# Mutating a nanobody against an HTH hxlR-type domain-containing protein

The target is an HTH hxlR-type domain-containing protein: MEKVKTESFVLCPKFEKSFSILGKKWNGLIIDVLLERGPQRFGELKEKIPMLSDRVLVERLKELEAEGIITKAVRCGEGNRLEYFLTEKGEDLQLAMEQIQHWAEKWVKDEECS

The starting nanobody, numbered sequentially rather than by an antibody scheme: QVQLVESGGGLVQAGGSLRLSCAASGATLSNYLMTWFRQAPGKEREFVAAVRWSDGGTTYLPSVKGRFTISRDNAKNTVYLQMSSLKPEDTAVYYCGGKDFSKYGTGIPSLYWGQGTQVTVSS

Here is the predicted structure of the unmutated complex.
Amino acid sequence: MEKVKTESFVLCPKFEKSFSILGKKWNGLIIDVLLERGPQRFGELKEKIPMLSDRVLVERLKELEAEGIITKAVRCGEGNRLEYFLTEKGEDLQLAMEQIQHWAEKWVKDEECS
Amino acid sequence: QVQLVESGGGLVQAGGSLRLSCAASGATLSNYLMTWFRQAPGKEREFVAAVRWSDGGTTYLPSVKGRFTISRDNAKNTVYLQMSSLKPEDTAVYYCGGKDFSKYGTGIPSLYWGQGTQVTVSS
């Protein structure tokens, strides 16, 4: 007689990869700023996420670009001035980020925010 | 709801020029970011150019800067992409996109797309 065992849990590799990106605090916040405010220069991102150091922001932007979530573009009349904006892949995070925002509105209380 | 209709695509020889139009209806564009994206066969959709309606500021993919010009016409509620010095690698379906940044603190604005217009650059 053979017992039928349910399969053990196997973490989806695509979901694991997604959280290696989205599970970093700064990555999610950078994506949210770009979703909510559109393209941003480096300094504009720093203004909106003031606790983020220059060095860490450089690293996170490189990561997000390497993952195809953001890209760089050149502002007209500004030779080396760059703007960061979401790719189509990055824009597709809209619904996921909205659900996180809804969850936060429901469960995170004002006194938990400093 | 804004509706976006692209036109002006076609077949053109390398080195030639083409002007795409994106007519918008159903909304005031005053706080919109208007974009052109393109998708070549077998490639992901990529950003090409954007114009901010509020101040006319423009931004370009580095490989098209100096060859392409995005512009707006307030009276016609239309965005243009003037393409010159066209290369075979510019061959793609070109999409007009719009995103309304007029809402404050109410969530993430929706991205609206047109149907796309084919641009083919022959050598």
């Amino acid at each position: 007689m053979e017992k039928v065992k349910t399969e053990s849990f196997v973490l989806c590799p695509k979901f694991e990869k997604s959280f290696s990106i989205l599970g970093k605090k700064w990555n999610g916040l950078i994506i949210d700023v770009l979703l909510e405010r559109g393209p941003q220069r480096f300094g504009e991102l720093k203004e909106k996420i003031p606790m983020l150091s220059d060095r860490v922001l450089v690293e996170r932007l490189k990561e997000l670009e390497a993952e195809g979530i953001i890209t760089k573009a050149v502002r007209c009349g500004e030779g080396n001035r760059l703007e960061y904006f979401l790719t189509e892949k990055g824009e597709d995070l809209q619904l996921a980020m909205e659900q996180i925002q809804h969850w936060a509105e429901k469960w995170v209380k004002d006194e938990e925010c400093s | 709801q804004v509706q976006l209709v692209e036109s002006g695509g076609g077949l053109v020889q390398a080195g030639g020029s083409l002007r795409l139009s994106c007519a918008a209806s159903g909304a005031t564009l005053s706080n919109y970011l208007m974009t052109w994206f393109r998708q070549a066969p077998g490639k992901e959709r990529e950003f090409v150019a954007a114009v901010r309606w509020s101040d006319g500021g423009t931004t370009y993919l580095p490989s098209v800067k100096g060859r392409f010009t995005i512009s707006r016409d307030n009276a016609k509620n239309t965005v243009y992409l003037q393409m010159s010095s066209l290369k075979p690698e510019d061959t793609a379906v070109y999409y007009c996109g719009g995103k309304d940044f007029s809402k404050y603190g109410t969530g993430i604005p929706s991205l609206y797309w047109g149907q796309g217009t084919q641009v083919t650059v022959s050598s």

All structures and binding effects described here are computed, and none has been measured.

## CDR3 and the target's helices

With G105T applied in CDR3, predicted binding is about the same. Neither the binder's glycine nor the threonine replacing it holds a lasting contact with the target, so the added side chain seems to have little to work with. The starting design remains the incumbent.

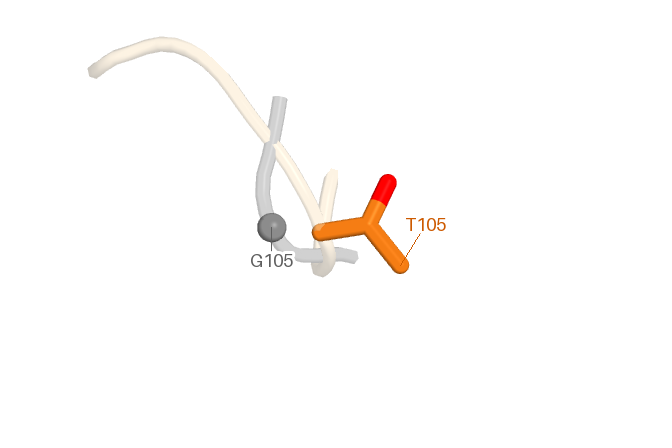
G105T, with the old residue in gray and the new in orange; target residues, blue in these close-ups, are too distant to appear here. In every panel, a dashed line is a polar contact in that particular model; some don't hold up in repeat predictions, and the text doesn't count them.

Next comes the G107S variant, whose modelled binding is stronger than the incumbent's. The binder's Gly107 grazes target Glu36 and Gln101, and serine only grazes Glu98. The gains lie elsewhere: binder Lys99 settles against target Glu91, while binder Ile108 meets Glu36 and forms a backbone hydrogen bond to Gln94. Serine, being less flexible than glycine, may steady the loop. G107S is carried forward.

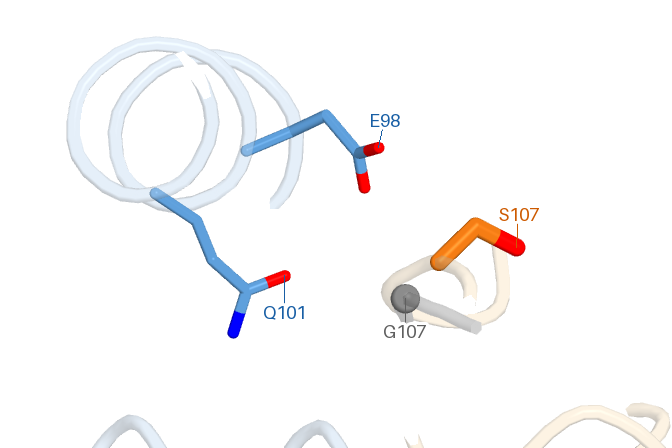
G107S beside target Glu98 and Gln101.

F101L, also in CDR3, is predicted to undermine the interaction. The binder's Phe101 lies against target Glu36, Arg37 and Gly38, where a helix ends, whereas leucine only skims this stretch. Binder Tyr104 picks up target Asp32, but Ile108 slips off Leu35 and Glu36. A broad, flat ring probably covers this surface better than a branched chain.

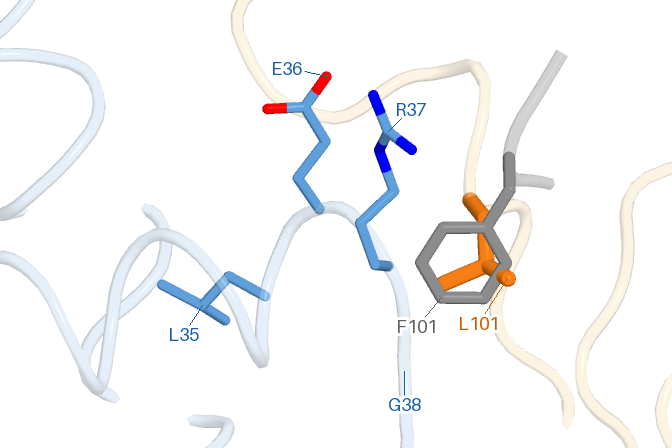
F101L with target Leu35, Glu36, Arg37 and Gly38.

The I108K form is expected to grip the target less tightly. The binder's Ile108 nestles among target Leu35, Glu36, Gln94, Met97, Glu98 and Gln101. Lysine makes salt bridges to Asp32 and Glu36 but gives up Leu35 and Gln101. Charge pairs must compete with water, and here they apparently fail to repay the lost packing.

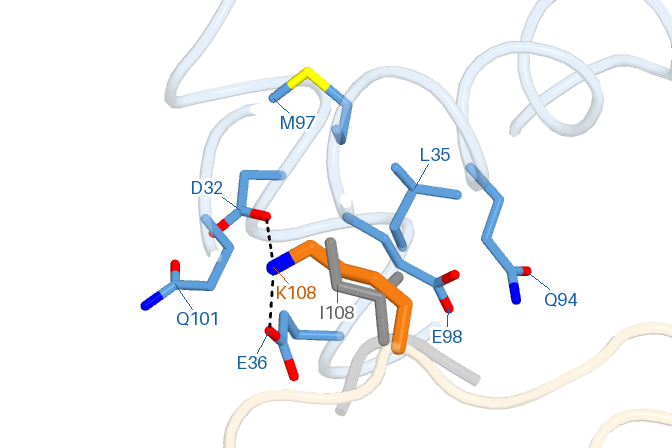
I108K among target Asp32, Leu35, Glu36, Gln94, Met97, Glu98 and Gln101.

With Y104L, computed binding is reduced. The binder's Tyr104 has only a glancing contact with target Glu36, and leucine actually sits more firmly against it. However, binder Ile108 again loses Leu35 and Glu36, and framework Arg45 loses a backbone hydrogen bond to target Glu88. The cost may lie in how the rest of the binder shifts.

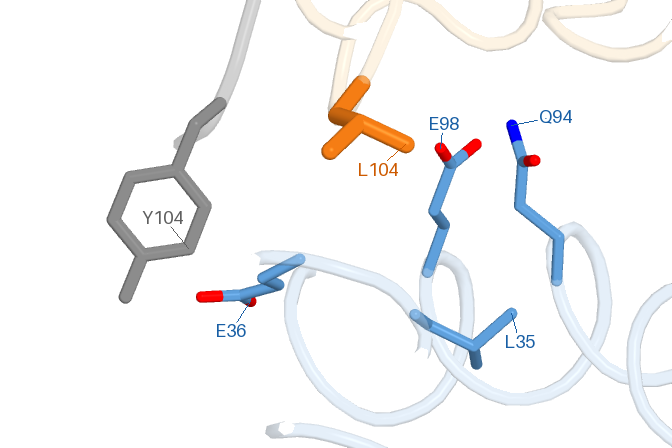
Y104L near target Leu35, Glu36, Gln94 and Glu98, with the old binder laid onto the new pose.

## The base of CDR3 and neighboring loops

For the K99I variant, predicted binding is far weaker than the incumbent's. The binder's Lys99 donates a hydrogen bond to the backbone of target Leu35, and both rests on Glu91 and forms a salt bridge with it. Isoleucine can supply neither polar interaction, and the variant yields no reliable docked structure.

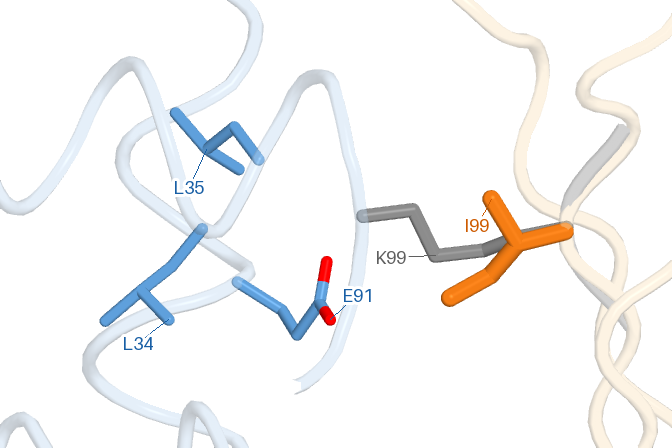
K99I laid onto the earlier design's pose, near target Leu34, Leu35 and Glu91.

K99Y also severely undermines the modelled interaction. Tyrosine can donate a hydrogen bond, but it has no positive charge for target Glu91, and its ring is much stiffer than lysine's chain. Its placement on the target is too uncertain to read contacts from.

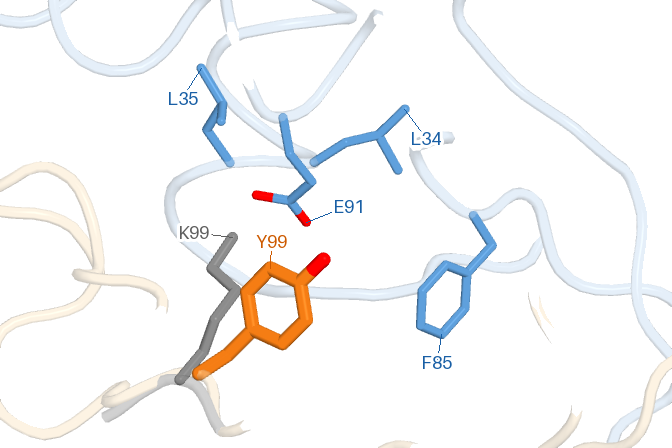
K99Y laid onto the earlier design's pose, near target Leu34, Leu35, Phe85 and Glu91.

The T58Y form, mutated in CDR2, has a looser predicted grip. Binder residue 58 makes a backbone-to-backbone hydrogen bond with target Cys76 either way, and the ring adds no contact. Binder Asp55 gains a salt bridge to target Arg75, while Ile108 loses its bond to Gln94. This trade does not clearly explain the decline.

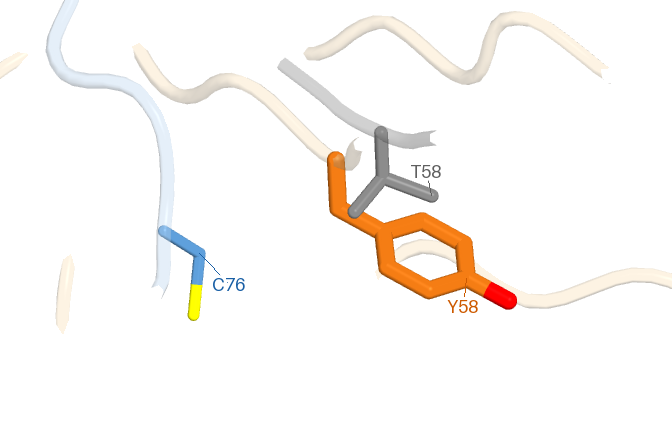
T58Y next to target Cys76.

With K99R applied, binding is expected to fall sharply. Arginine keeps the positive charge that the binder's lysine offers target Glu91, yet no trustworthy pose emerges. Charge alone seems insufficient, perhaps because arginine's wide, flat tip fits poorly between Glu91 and the Leu35 backbone.

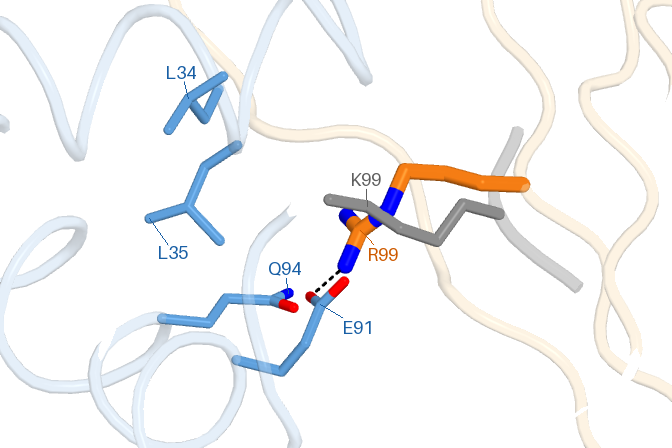
K99R with target Leu34, Leu35, Glu91 and Gln94.

The K99T variant likewise has far weaker computed binding than the incumbent, and its pose is unresolved. Threonine is polar but uncharged, and is probably too short to reach the target's Leu35 backbone and Glu91 as lysine does.

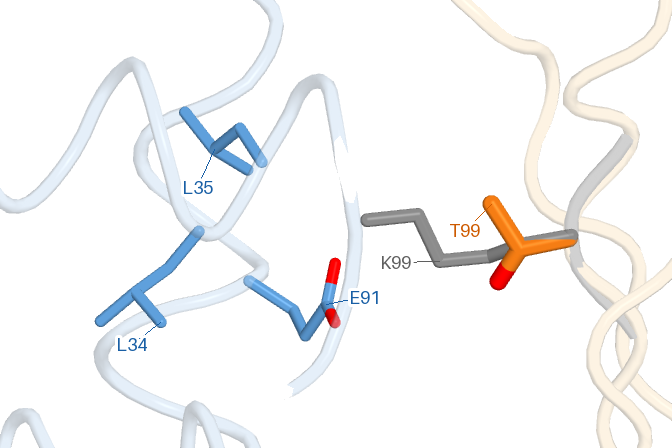
K99T laid onto the earlier design's pose, near target Leu34, Leu35 and Glu91.

Owing to L33Q in CDR1, the predicted interaction is greatly weakened. The binder's Leu33 touches target Pro39 and Phe85, while glutamine keeps only Pro39. A polar amide is presumably a poor partner for these nonpolar rings, especially as it finds no hydrogen bond to the target in return.

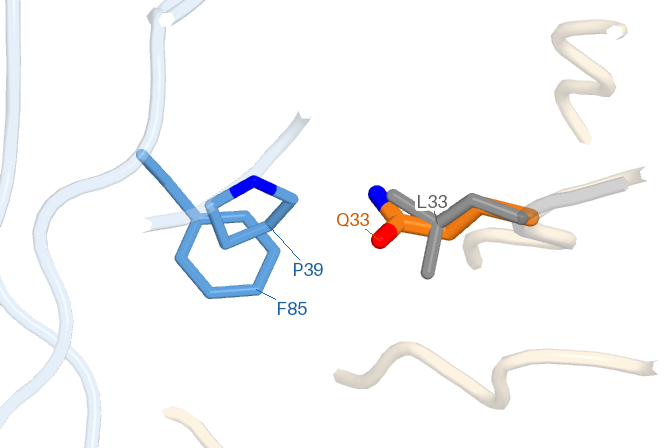
L33Q beside target Pro39 and Phe85.

Back in CDR3, the F101T form is predicted to hold the target far less tightly. The phenylalanine that covers target Glu36, Arg37 and Gly38 gives way to a small polar residue, and the complex can no longer be modelled with confidence. Together with the leucine variant, this suggests that the site needs a large side chain.

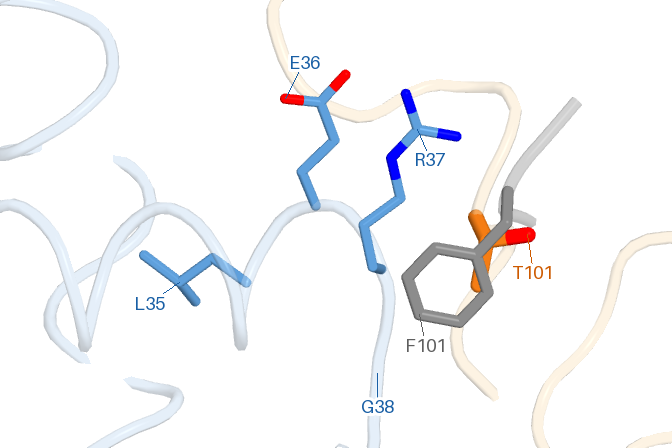
F101T with target Leu35, Glu36, Arg37 and Gly38.

## CDR2 and the target's strands

With T59Y, modelled binding is enhanced. The binder's Thr59 sits on target Ala73, Val74 and Arg75 and hydrogen-bonds to Glu83. Tyrosine instead spans Pro39, Arg75, Glu83 and Phe85 and hydrogen-bonds to Arg75. Its ring plausibly suits the nonpolar patch while its polar end serves the charged rim.

Other contacts move too. Binder Arg52 escapes the like charge of target Arg75 and bonds to the Arg37 backbone, binder Asp55 pairs with Arg75, and binder Tyr104 bonds to Asp32. Framework Arg45 loses some contact with target Glu88. The incumbent now carries G107S and T59Y.

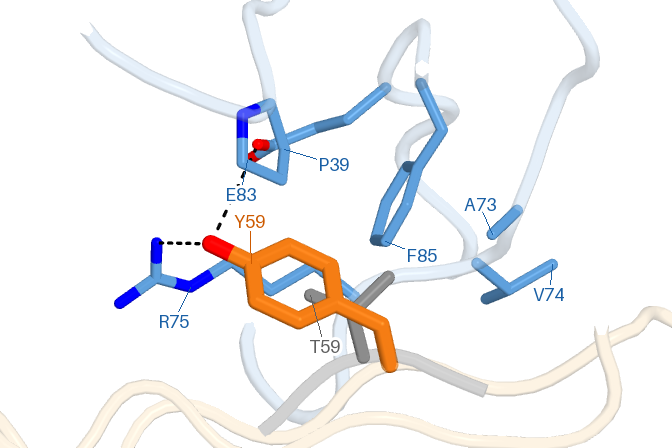
T59Y among target Pro39, Ala73, Val74, Arg75, Glu83 and Phe85.

For the Y59K variant, predicted binding is far weaker than the new incumbent's, with no dependable pose. Lysine might in principle pair with target Glu83, but it removes the ring that lies on Pro39 and Phe85 and would bring a positive charge close to Arg75. Either could be responsible.

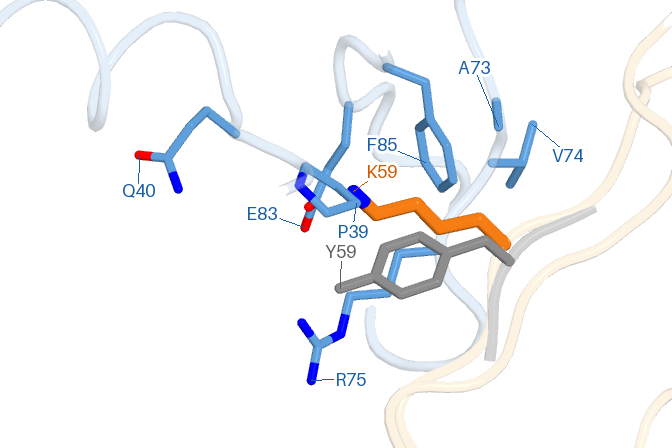
Y59K laid onto the earlier design's pose, near target Pro39, Gln40, Ala73, Val74, Arg75, Glu83 and Phe85.

## CDR3 from base to tip

K99Y, this time alongside Tyr59, undermines the computed interaction. In this incumbent, binder Lys99 hydrogen-bonds to the backbones of both Leu34 and Leu35 on the target. Tyrosine now docks, keeping the Leu35 bond and leaning on Leu35 and Glu91, but it forfeits the Leu34 bond and the Glu91 salt bridge. Extra framework packing on target Thr71 and Glu88 does not appear to compensate.

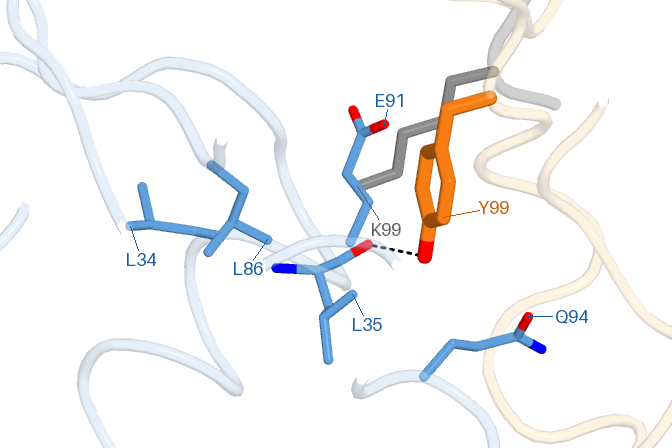
K99Y with target Leu34, Leu35, Leu86, Glu91 and Gln94.

The K103L form is expected to grip the target more tightly. Binder residue 103 only brushes target Gln94 and Glu98, whether it is lysine or leucine, so the contacts do not explain the gain. An effect on the loop's own shape is one possibility. K103L joins G107S and T59Y in the incumbent.

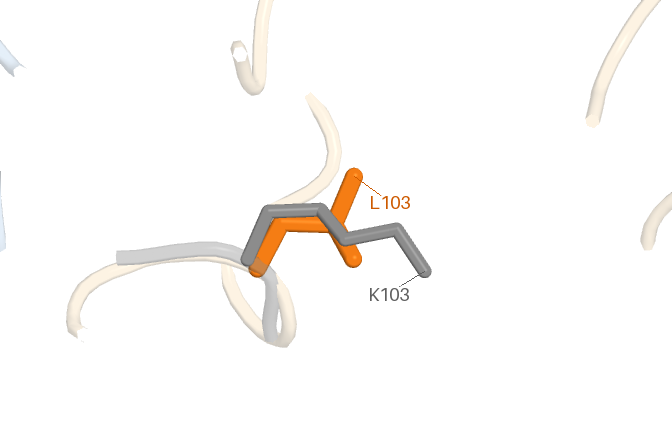
K103L, with no target residue near enough to be drawn.

With Y104G applied, predicted binding is reduced. By now the binder's Tyr104 is well engaged, hydrogen-bonding to target Asp32 and Gln101 and lying against Leu35, Glu36 and Gln94. Glycine gives all this up for a faint touch on Arg37. Binder Ile108 gains packing on target Leu35, Gln94 and Met97, but Arg52, Tyr59 and Lys99 of the binder all lose contacts. The tyrosine may therefore help seat the wider interface.

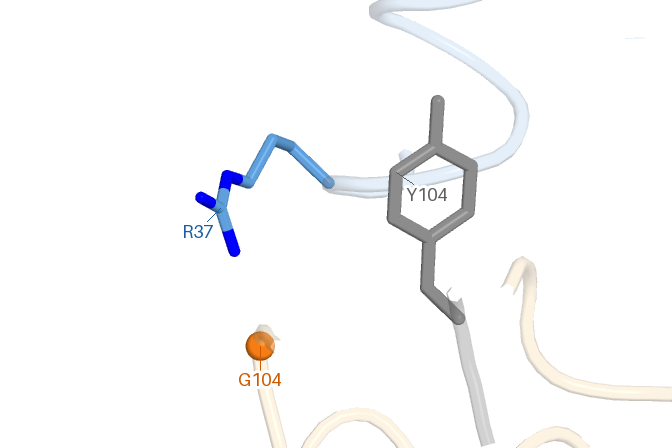
Y104G near target Arg37, with the old binder laid onto the new pose.

Tested in this background, the K99R variant has far weaker modelled binding than the incumbent. Arginine docks and retains the salt bridge to target Glu91 and the bond to the Leu35 backbone. It misses Leu34, however, and binder Pro109 comes off target Leu95. These changes look modest for so large a drop, but they fit the idea that lysine's shape matters as well as its charge.

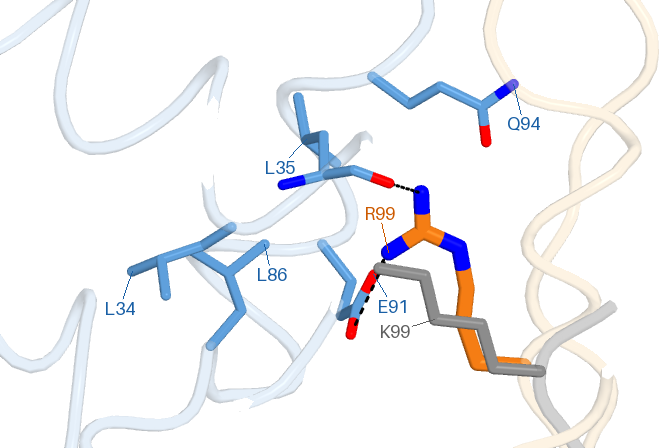
K99R with target Leu34, Leu35, Leu86, Glu91 and Gln94.

Y104K is predicted to weaken the interaction. Lysine stays against target Leu35 and Glu36 but lacks the tyrosine's hydrogen bonds to Asp32 and Gln101 and its contact with Gln94. No salt bridge forms despite the acidic surroundings, and binder Lys99 loses its bond to target Leu34. A rigid ring with a polar tip seems the better match.

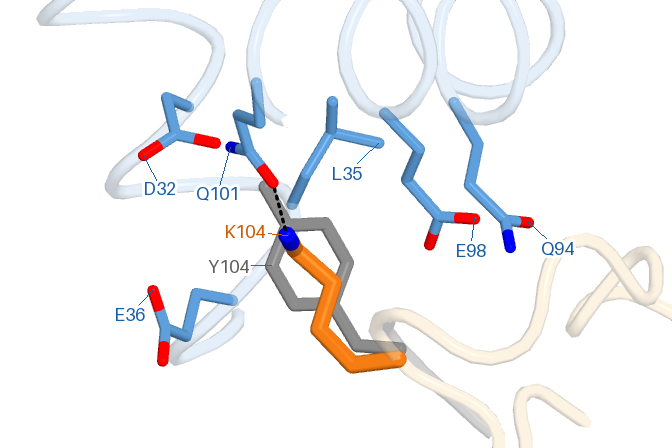
Y104K among target Asp32, Leu35, Glu36, Gln94, Glu98 and Gln101.

## The whole interface

The best design combines T59Y, K103L and G107S. Its interface is modelled with confidence, and its predicted binding is far better than the starting nanobody's.

Its sequence is: QVQLVESGGGLVQAGGSLRLSCAASGATLSNYLMTWFRQAPGKEREFVAAVRWSDGGTYYLPSVKGRFTISRDNAKNTVYLQMSSLKPEDTAVYYCGGKDFSLYGTSIPSLYWGQGTQVTVSS

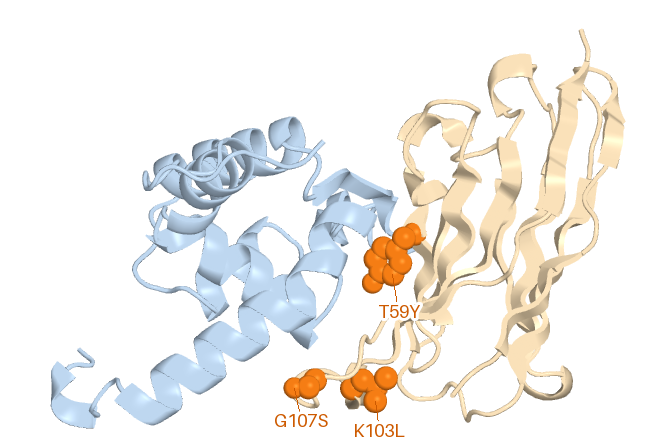
The final complex, with the target in pale blue, the binder in pale orange and the side chains that differ from the start as orange spheres.

On the target's strands and nearby loops, the predictions favor nonpolar cover for Pro39 and Phe85. The binder supplies it through Leu33, Phe47 and Tyr59, and that tyrosine also hydrogen-bonds to target Arg75. Binder residues 58 and 60 pair through their backbones with target Cys76 and Val74, and a larger side chain at 58 brings no benefit.

On the helices, the predictions favor lysine specifically at binder position 99, linking the target's Leu34 and Leu35 backbones to Glu91. They also prefer a broad ring at binder 101 over target Glu36 to Gly38, and tyrosine at 104 to reach Asp32 and Gln101. In the rest of CDR3, leucine at 103, serine at 107 and isoleucine at 108 come out ahead, though their benefit may be partly indirect.

The changes to avoid are replacing binder Lys99, even with arginine, shrinking the aromatic residues, and putting a polar amide at 33. Adding lysine simply because acidic residues are close is also disfavored: at binder positions 59, 104 and 108, it is predicted to bind less well than the uncharged side chain it replaces.